Q: A tyrosine flanked by an aspartate and a glutamine sits in a loop of the target, a protein-tyrosine phosphatase.

The target's sequence is: MPRTPFNVLFVCLGNICRSPAGENIFRHLVESAELESKIHTDSAGTHDYQIGNAPDRRMKKTLQNRGIPSSGTARQFTEDDFLNYDLILTMDTDNYRHVTALDPDGSHRDKVIRFTDFCDDLDHQVTDVPDPYYGNGEGFEKVADMIEDGCQQLLAHVRKELS

The starting design, a 75-residue minibinder, is: DEREEYEEDIYRNFKNLIKSYERGKESREFFLKELAGLYKIANEYGFDELKKKLYKALKKYFPDKDIDEELKKVL

Here is the predicted structure of the unmutated complex.
Amino acid sequence: MPRTPFNVLFVCLGNICRSPAGENIFRHLVESAELESKIHTDSAGTHDYQIGNAPDRRMKKTLQNRGIPSSGTARQFTEDDFLNYDLILTMDTDNYRHVTALDPDGSHRDKVIRFTDFCDDLDHQVTDVPDPYYGNGEGFEKVADMIEDGCQQLLAHVRKELS
Amino acid sequence: DEREEYEEDIYRNFKNLIKSYERGKESREFFLKELAGLYKIANEYGFDELKKKLYKALKKYFPDKDIDEELKKVL
Repeated sequence: MPRTPFNVLFVCLGNICRSPAGENIFRHLVESAELESKIHTDSAGTHDYQIGNAPDRRMKKTLQNRGIPSSGTARQFTEDDFLNYDLILTMDTDNYRHVTALDPDGSHRDKVIRFTDFCDDLDHQVTDVPDPYYGNGEGFEKVADMIEDGCQQLLAHVRKELS
Repeated sequence: DEREEYEEDIYRNFKNLIKSYERGKESREFFLKELAGLYKIANEYGFDELKKKLYKALKKYFPDKDIDEELKKVL
């Protein structure tokens, strides 16, 4: 039973790299398709030690170079997010485990999807979006490529849900 | 300028990670991994004072581990 707006949430560990990239790339695609009144997006982290921080400057720069603005502050994923979001996209296996641990009876399990399930490129058909936080710089470009790939199919999926 | 702002971000993350661990919110294994990750960033960007502080924290909280071996895993 899709509602309007259809609410999409991206979840990673700290909510400063991968999930803000998901949120902002997806928002950019939604706006380009003129669907911003029908599709909303946000992001959250599984851990709390980054709460209040802006997106990592390296990821922010990577997105800016692609014409994608970044904003927001880190927050932690909570049980209320199951009620407020129609799709919850986890960036890696640990993120999935943390999110589903907050759903012990499984009543929300069908809305928790691994982000890479939406990737189409053969190089992106892996289990996890890698955490670029400890990387040597090239990791941010690879992560952005993966997220752009997955977000294309994600938008198509959400449009089908709305129709 | 952007380098100095980034050093401040990493230092803030370091302090917050310590607080989160001392409040019992993080497993010991996660804490080691994240401290080592912050050390790697400090090393790559040449944040020498922060790198020293991170190394001291690693030794303080993990006296039972060979910290130099643990850091080789991420460097």

What kind of evidence is there for comparing variants?

A: Every gain, loss or unchanged result, like every structure, is computed rather than measured. The starting design has no reliably predicted position on the target.

Q: What does K25R do in the binder's loop?

A: Predicted binding stays about level, so K25 is retained. Both side chains are long and positively charged, and neither gives the binder a well-defined placement.

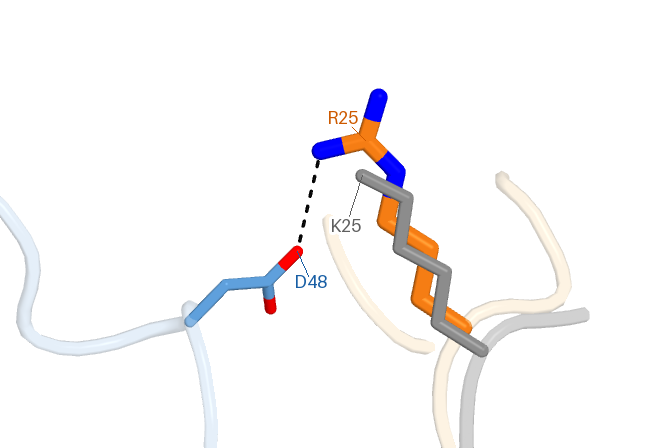
K25R is shown near target D48, with the old side chain gray, the new one orange and the target blue. Throughout, dashed lines are the polar contacts of just the one model drawn; the text follows the consensus of the predictions, so the two can differ.

Q: And L17D, in helix 1?

A: That is a predicted loss. There are no dependable contacts to explain it, though aspartate is charged and favors helices less than leucine does, and either property might matter.

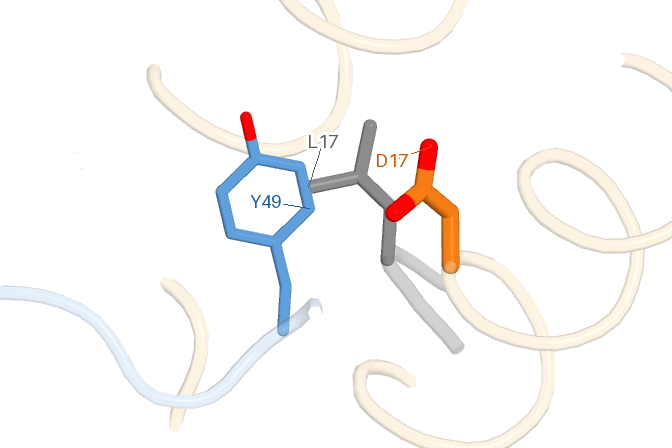
L17D is shown with target Y49.

Q: How about L38V, in helix 2?

A: It makes no real difference. Valine keeps the position hydrophobic with a shorter side chain, and the binder's placement remains uncertain.

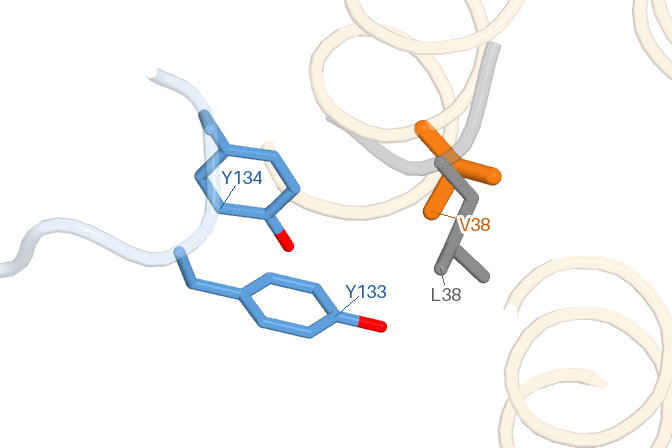
L38V appears with target Y133 and Y134.

Q: What happens with I10E+F30V+L38S?

A: The combination brings a predicted loss. It puts a charge in helix 1 and strips hydrophobic bulk from helix 2, which could weaken the fold or a potential binding face. No trustworthy interface emerges, and no single mutation can be blamed.

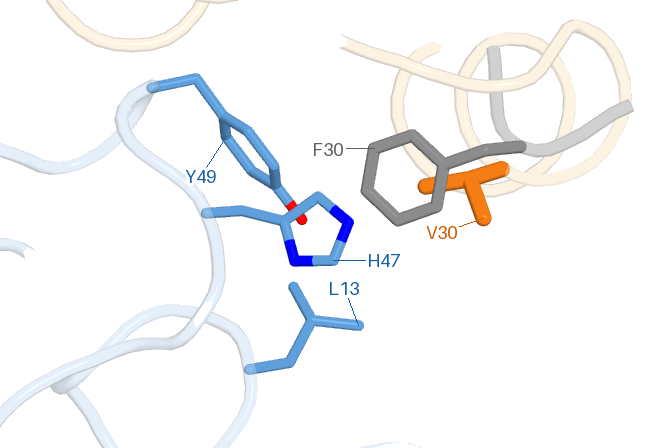
F30V is drawn with target L13, H47 and Y49.

Q: And E5S+E26K+K33F?

A: This also comes out as a predicted loss. Helix 1 gives up an acid, a loop charge is reversed, and helix 2 trades lysine for an aromatic ring. With the docking unresolved, contacts cannot say which matters.

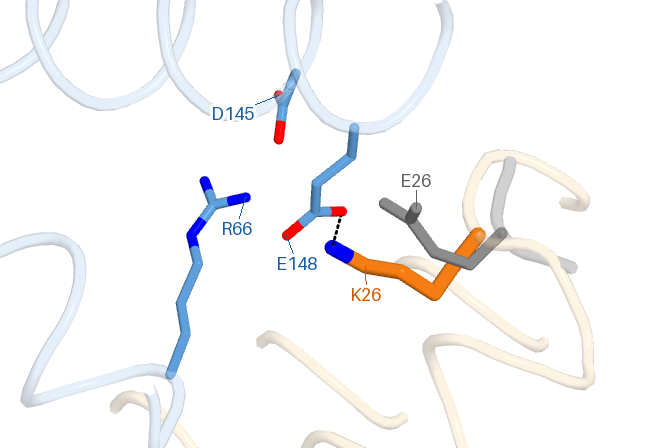
E26K is shown with target R66, D145 and E148, the old binder laid onto the new pose.

Q: What does L38I do?

A: The prediction is essentially unchanged, and the binder still lacks a clear position. Isoleucine, like valine, seems a tolerable substitute that adds nothing here.

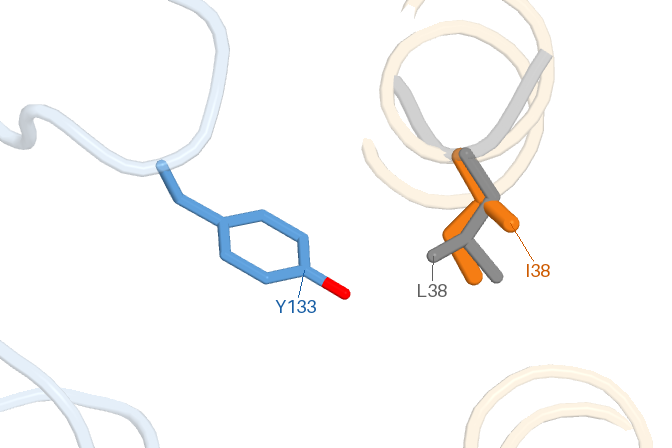
L38I appears with target Y133.

Q: How does N13K fare, in helix 1?

A: It gives a predicted loss. A short neutral amide becomes a long positive side chain, so length or charge may be unwelcome, but neither version is placed reliably enough to tell.

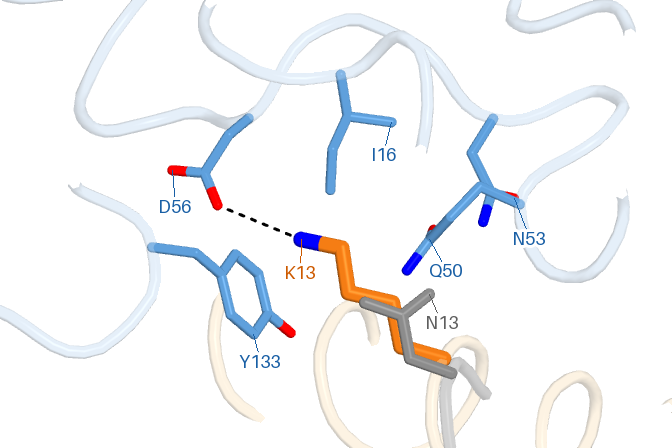
N13K is drawn with target I16, Q50, N53, D56 and Y133.

Q: What about E34M, in helix 2?

A: The effect is neutral. Exchanging the acid for a flexible hydrophobic side chain leaves the docking uncertain, which suggests that removing this charge is not enough by itself.

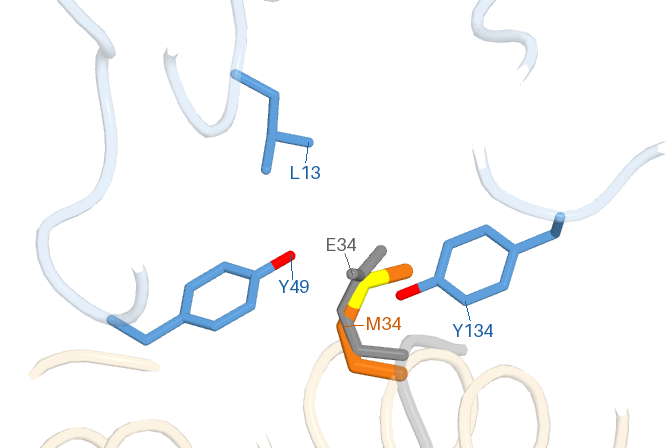
E34M is shown with target L13, Y49 and Y134.

Q: And F30Y, in the same helix?

A: A predicted loss follows, although only a hydroxyl is added. The position may prefer a wholly nonpolar ring, but there is no credible interface to check that against.

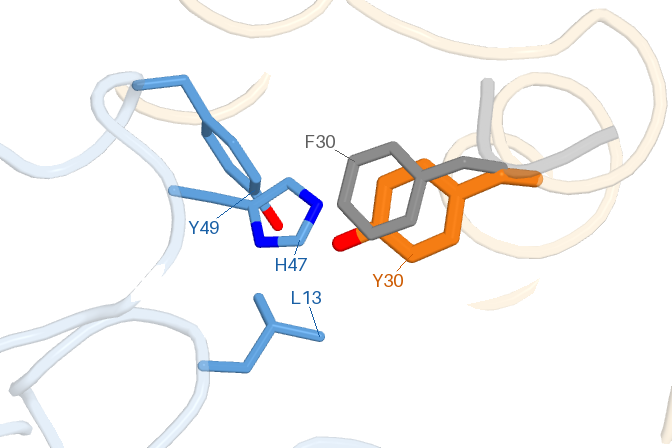
F30Y appears with target L13, H47 and Y49.

Q: What comes of E5D, early in helix 1?

A: Predicted binding hardly moves. The negative charge remains on a shorter side chain, and the placement stays unresolved.

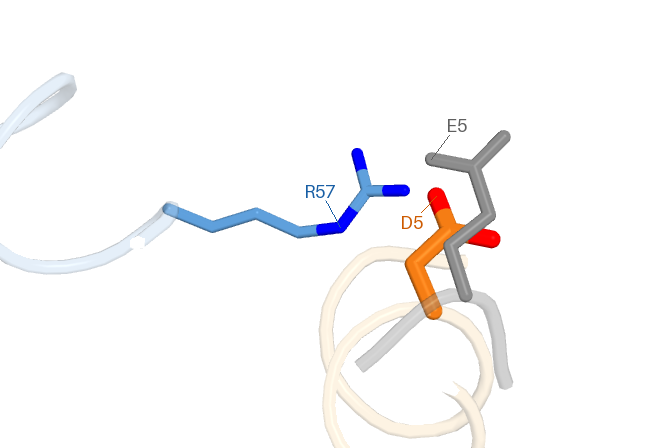
E5D is drawn with target R57.

Q: And N16I, further along that helix?

A: It registers a predicted loss, with no reliable contacts to account for it. A branched hydrophobic side chain may fit less well than the amide. The starting sequence is still the best design so far.

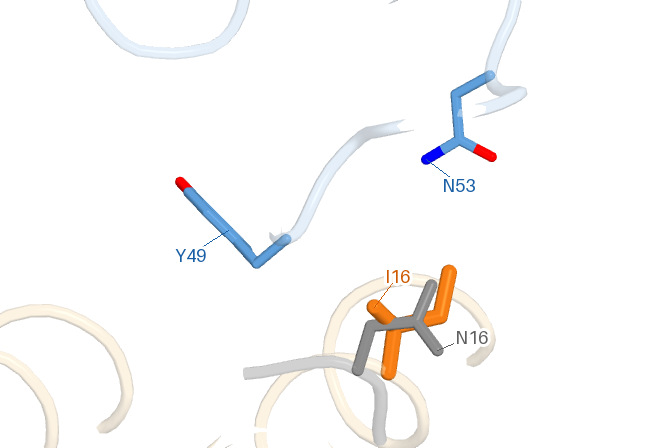
N16I is shown with target Y49 and N53.

Q: What does N16G+E26S+E34H do?

A: It produces a predicted gain and becomes the best design so far. Where there was no dependable placement, specific contacts now appear. Binder H34 in helix 2 rests against target Y134 and hydrogen-bonds to it, including through the backbone. Binder S26 in the loop hydrogen-bonds to target H47, while binder G16 only grazes target Y49.

Histidine plausibly suits a tyrosine partner because it offers both a flat ring and polar nitrogens, and glycine may let helix 1 approach more closely. The mutations arrive together, however, so none can take the credit alone. All three are carried forward.

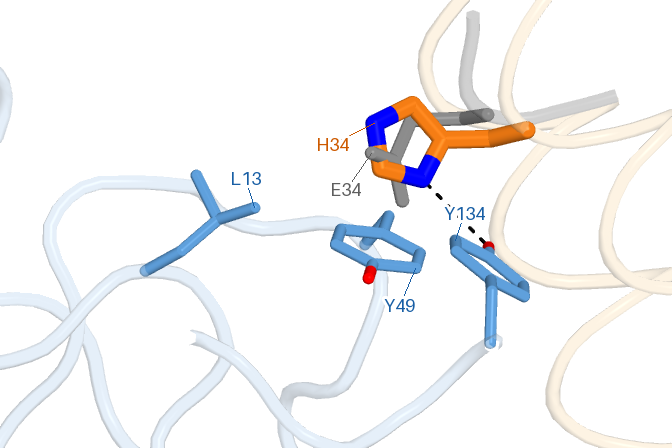
E34H appears with target L13, Y49 and Y134.

Q: On that design, what about G16W?

A: The result is a predicted loss, so G16 stays. Glycine's light brush with target Y49 gives way to a complex with no clear arrangement. Together with the isoleucine result, this suggests there is little room for a bulky hydrophobic side chain here. A residue that contributes almost no contact can still be sensitive to replacement.

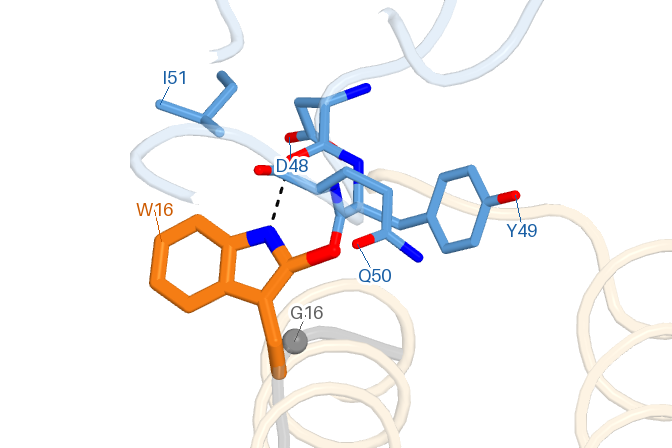
G16W is drawn with target D48, Y49, Q50 and I51.

Q: How does N13T fare?

A: It yields a large predicted gain and is kept in the best design so far. Binder N13 lies against target Q50 and hydrogen-bonds to target N53 and Y133. T13 instead nestles against both Y49 and Q50 of the target and hydrogen-bonds to Q50. Threonine carries a methyl and a hydroxyl on a compact frame, which probably suits this pairing of an aromatic ring and an amide better than asparagine or the much longer lysine does.

The gain comes despite two apparent costs elsewhere: binder S26 loses its hydrogen bond to target H47, and binder R12 ends up near target R57, which is also positive.

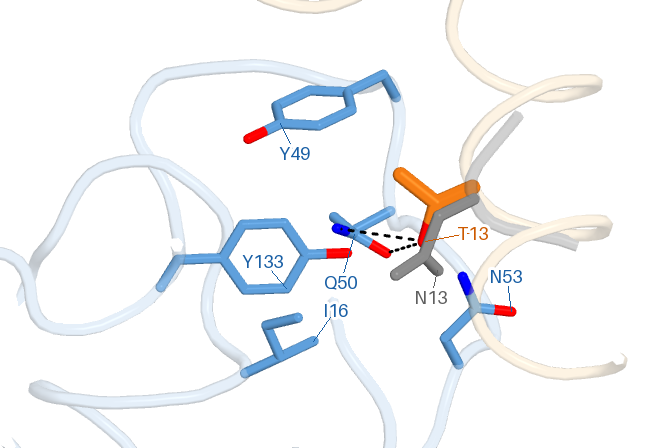
N13T is shown with target I16, Y49, Q50, N53 and Y133.

Q: What happens with E5Q+L17K+L38S?

A: That variant suffers a large predicted loss and is dropped. In the best design so far, binder E5 leans on target R57 and forms a salt bridge with it, binder L17 presses against target Y49, and binder L38 against target Y133. After the mutations, the binder no longer has a reliable position.

Glutamine cannot supply the salt bridge's negative charge, lysine puts a charge where leucine meets an aromatic ring, and serine is likely too small and polar to replace the other leucine. Each is a plausible cause, though their shares cannot be separated. The earlier losses with L17D and with the other variant containing L38S fit this reading.

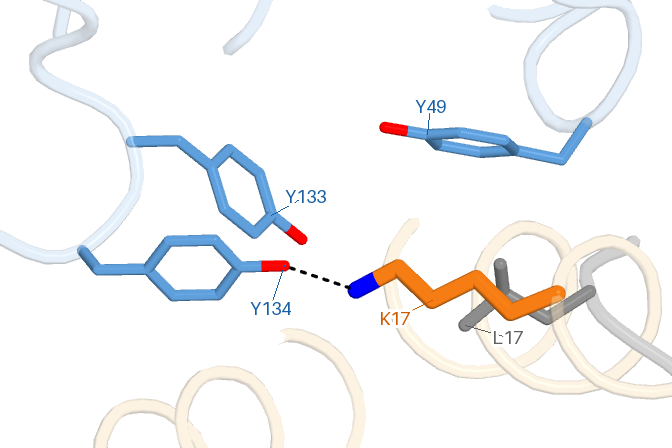
L17K appears with target Y49, Y133 and Y134.

Q: And Y6F, in helix 1?

A: This is a predicted gain, and the variant becomes the best design so far. Binder Y6 both lies against target R58 and hydrogen-bonds to it, whereas F6 keeps only the packing. Binder E5 and D9 also stop packing against target R57, though both have salt bridges to it.

These contact changes do not explain the improvement. One possibility is that the ring does the useful work against the arginine, while the hydroxyl's hydrogen bond does not repay the cost of taking it out of water.

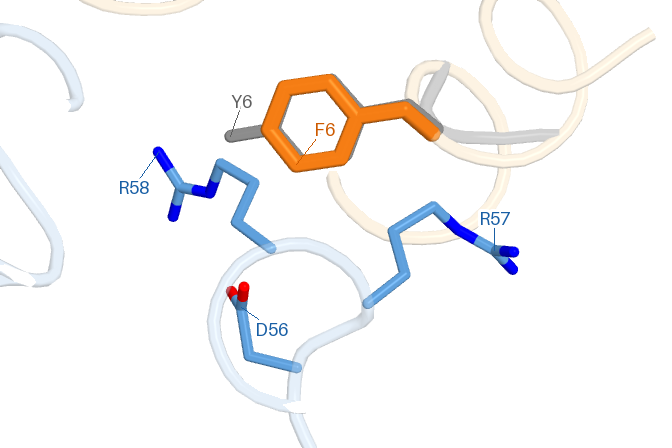
Y6F is drawn with target D56, R57 and R58.

Q: What does I18V do, in the same helix?

A: It leaves predicted binding about where it is, and I18 stays. Neither side chain touches the target consistently, which may be why trimming a carbon matters so little.

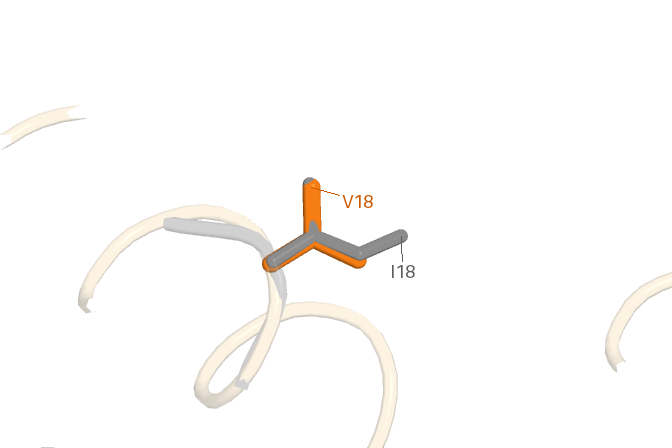
I18V is shown with no target residue close enough to be drawn.

Q: Which design is best overall?

A: The one carrying Y6F+N13T+N16G+E26S+E34H, which shows a large predicted gain over the start and has a confidently modelled interface.

Its sequence is: DEREEFEEDIYRTFKGLIKSYERGKSSREFFLKHLAGLYKIANEYGFDELKKKLYKALKKYFPDKDIDEELKKVL

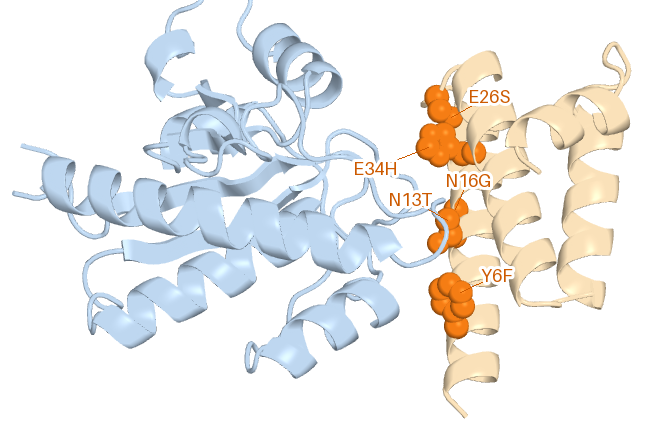
The whole final complex is shown with the target pale blue, the binder pale orange and the side chains that differ from the start as orange spheres.

Q: So what does this target want from a binder?

A: The predictions favor two helices that cover the target's loop tyrosines with hydrophobic side chains, supported by hydrogen bonds. Around target Y49, that means compact, polar T13, which also bonds to target Q50, along with nonpolar L17 and the plain ring of F30, which reaches target L13 and H47 too. Binder S20 touches Y49 and hydrogen-bonds to target D48, where binder K25 also rests.

At target Y133 and Y134, the favored design uses aliphatic L38 and I41, the hydrogen-bonding ring of H34, and K40 bonding to the Y134 backbone. At the target's helical arginines, it offers acidic E5 and D9 to R57 and aromatic F6 to R58. Binder D9, S20, K40 and I41 are never varied, so their roles rest on the modelled structure alone.

On the binder, the predictions disfavor bulky hydrophobic residues at 16, lysine at 13, charge at 17, and tyrosine in place of phenylalanine at 6 or 30. Serine at 38 is also suspect, although it appears only alongside other mutations.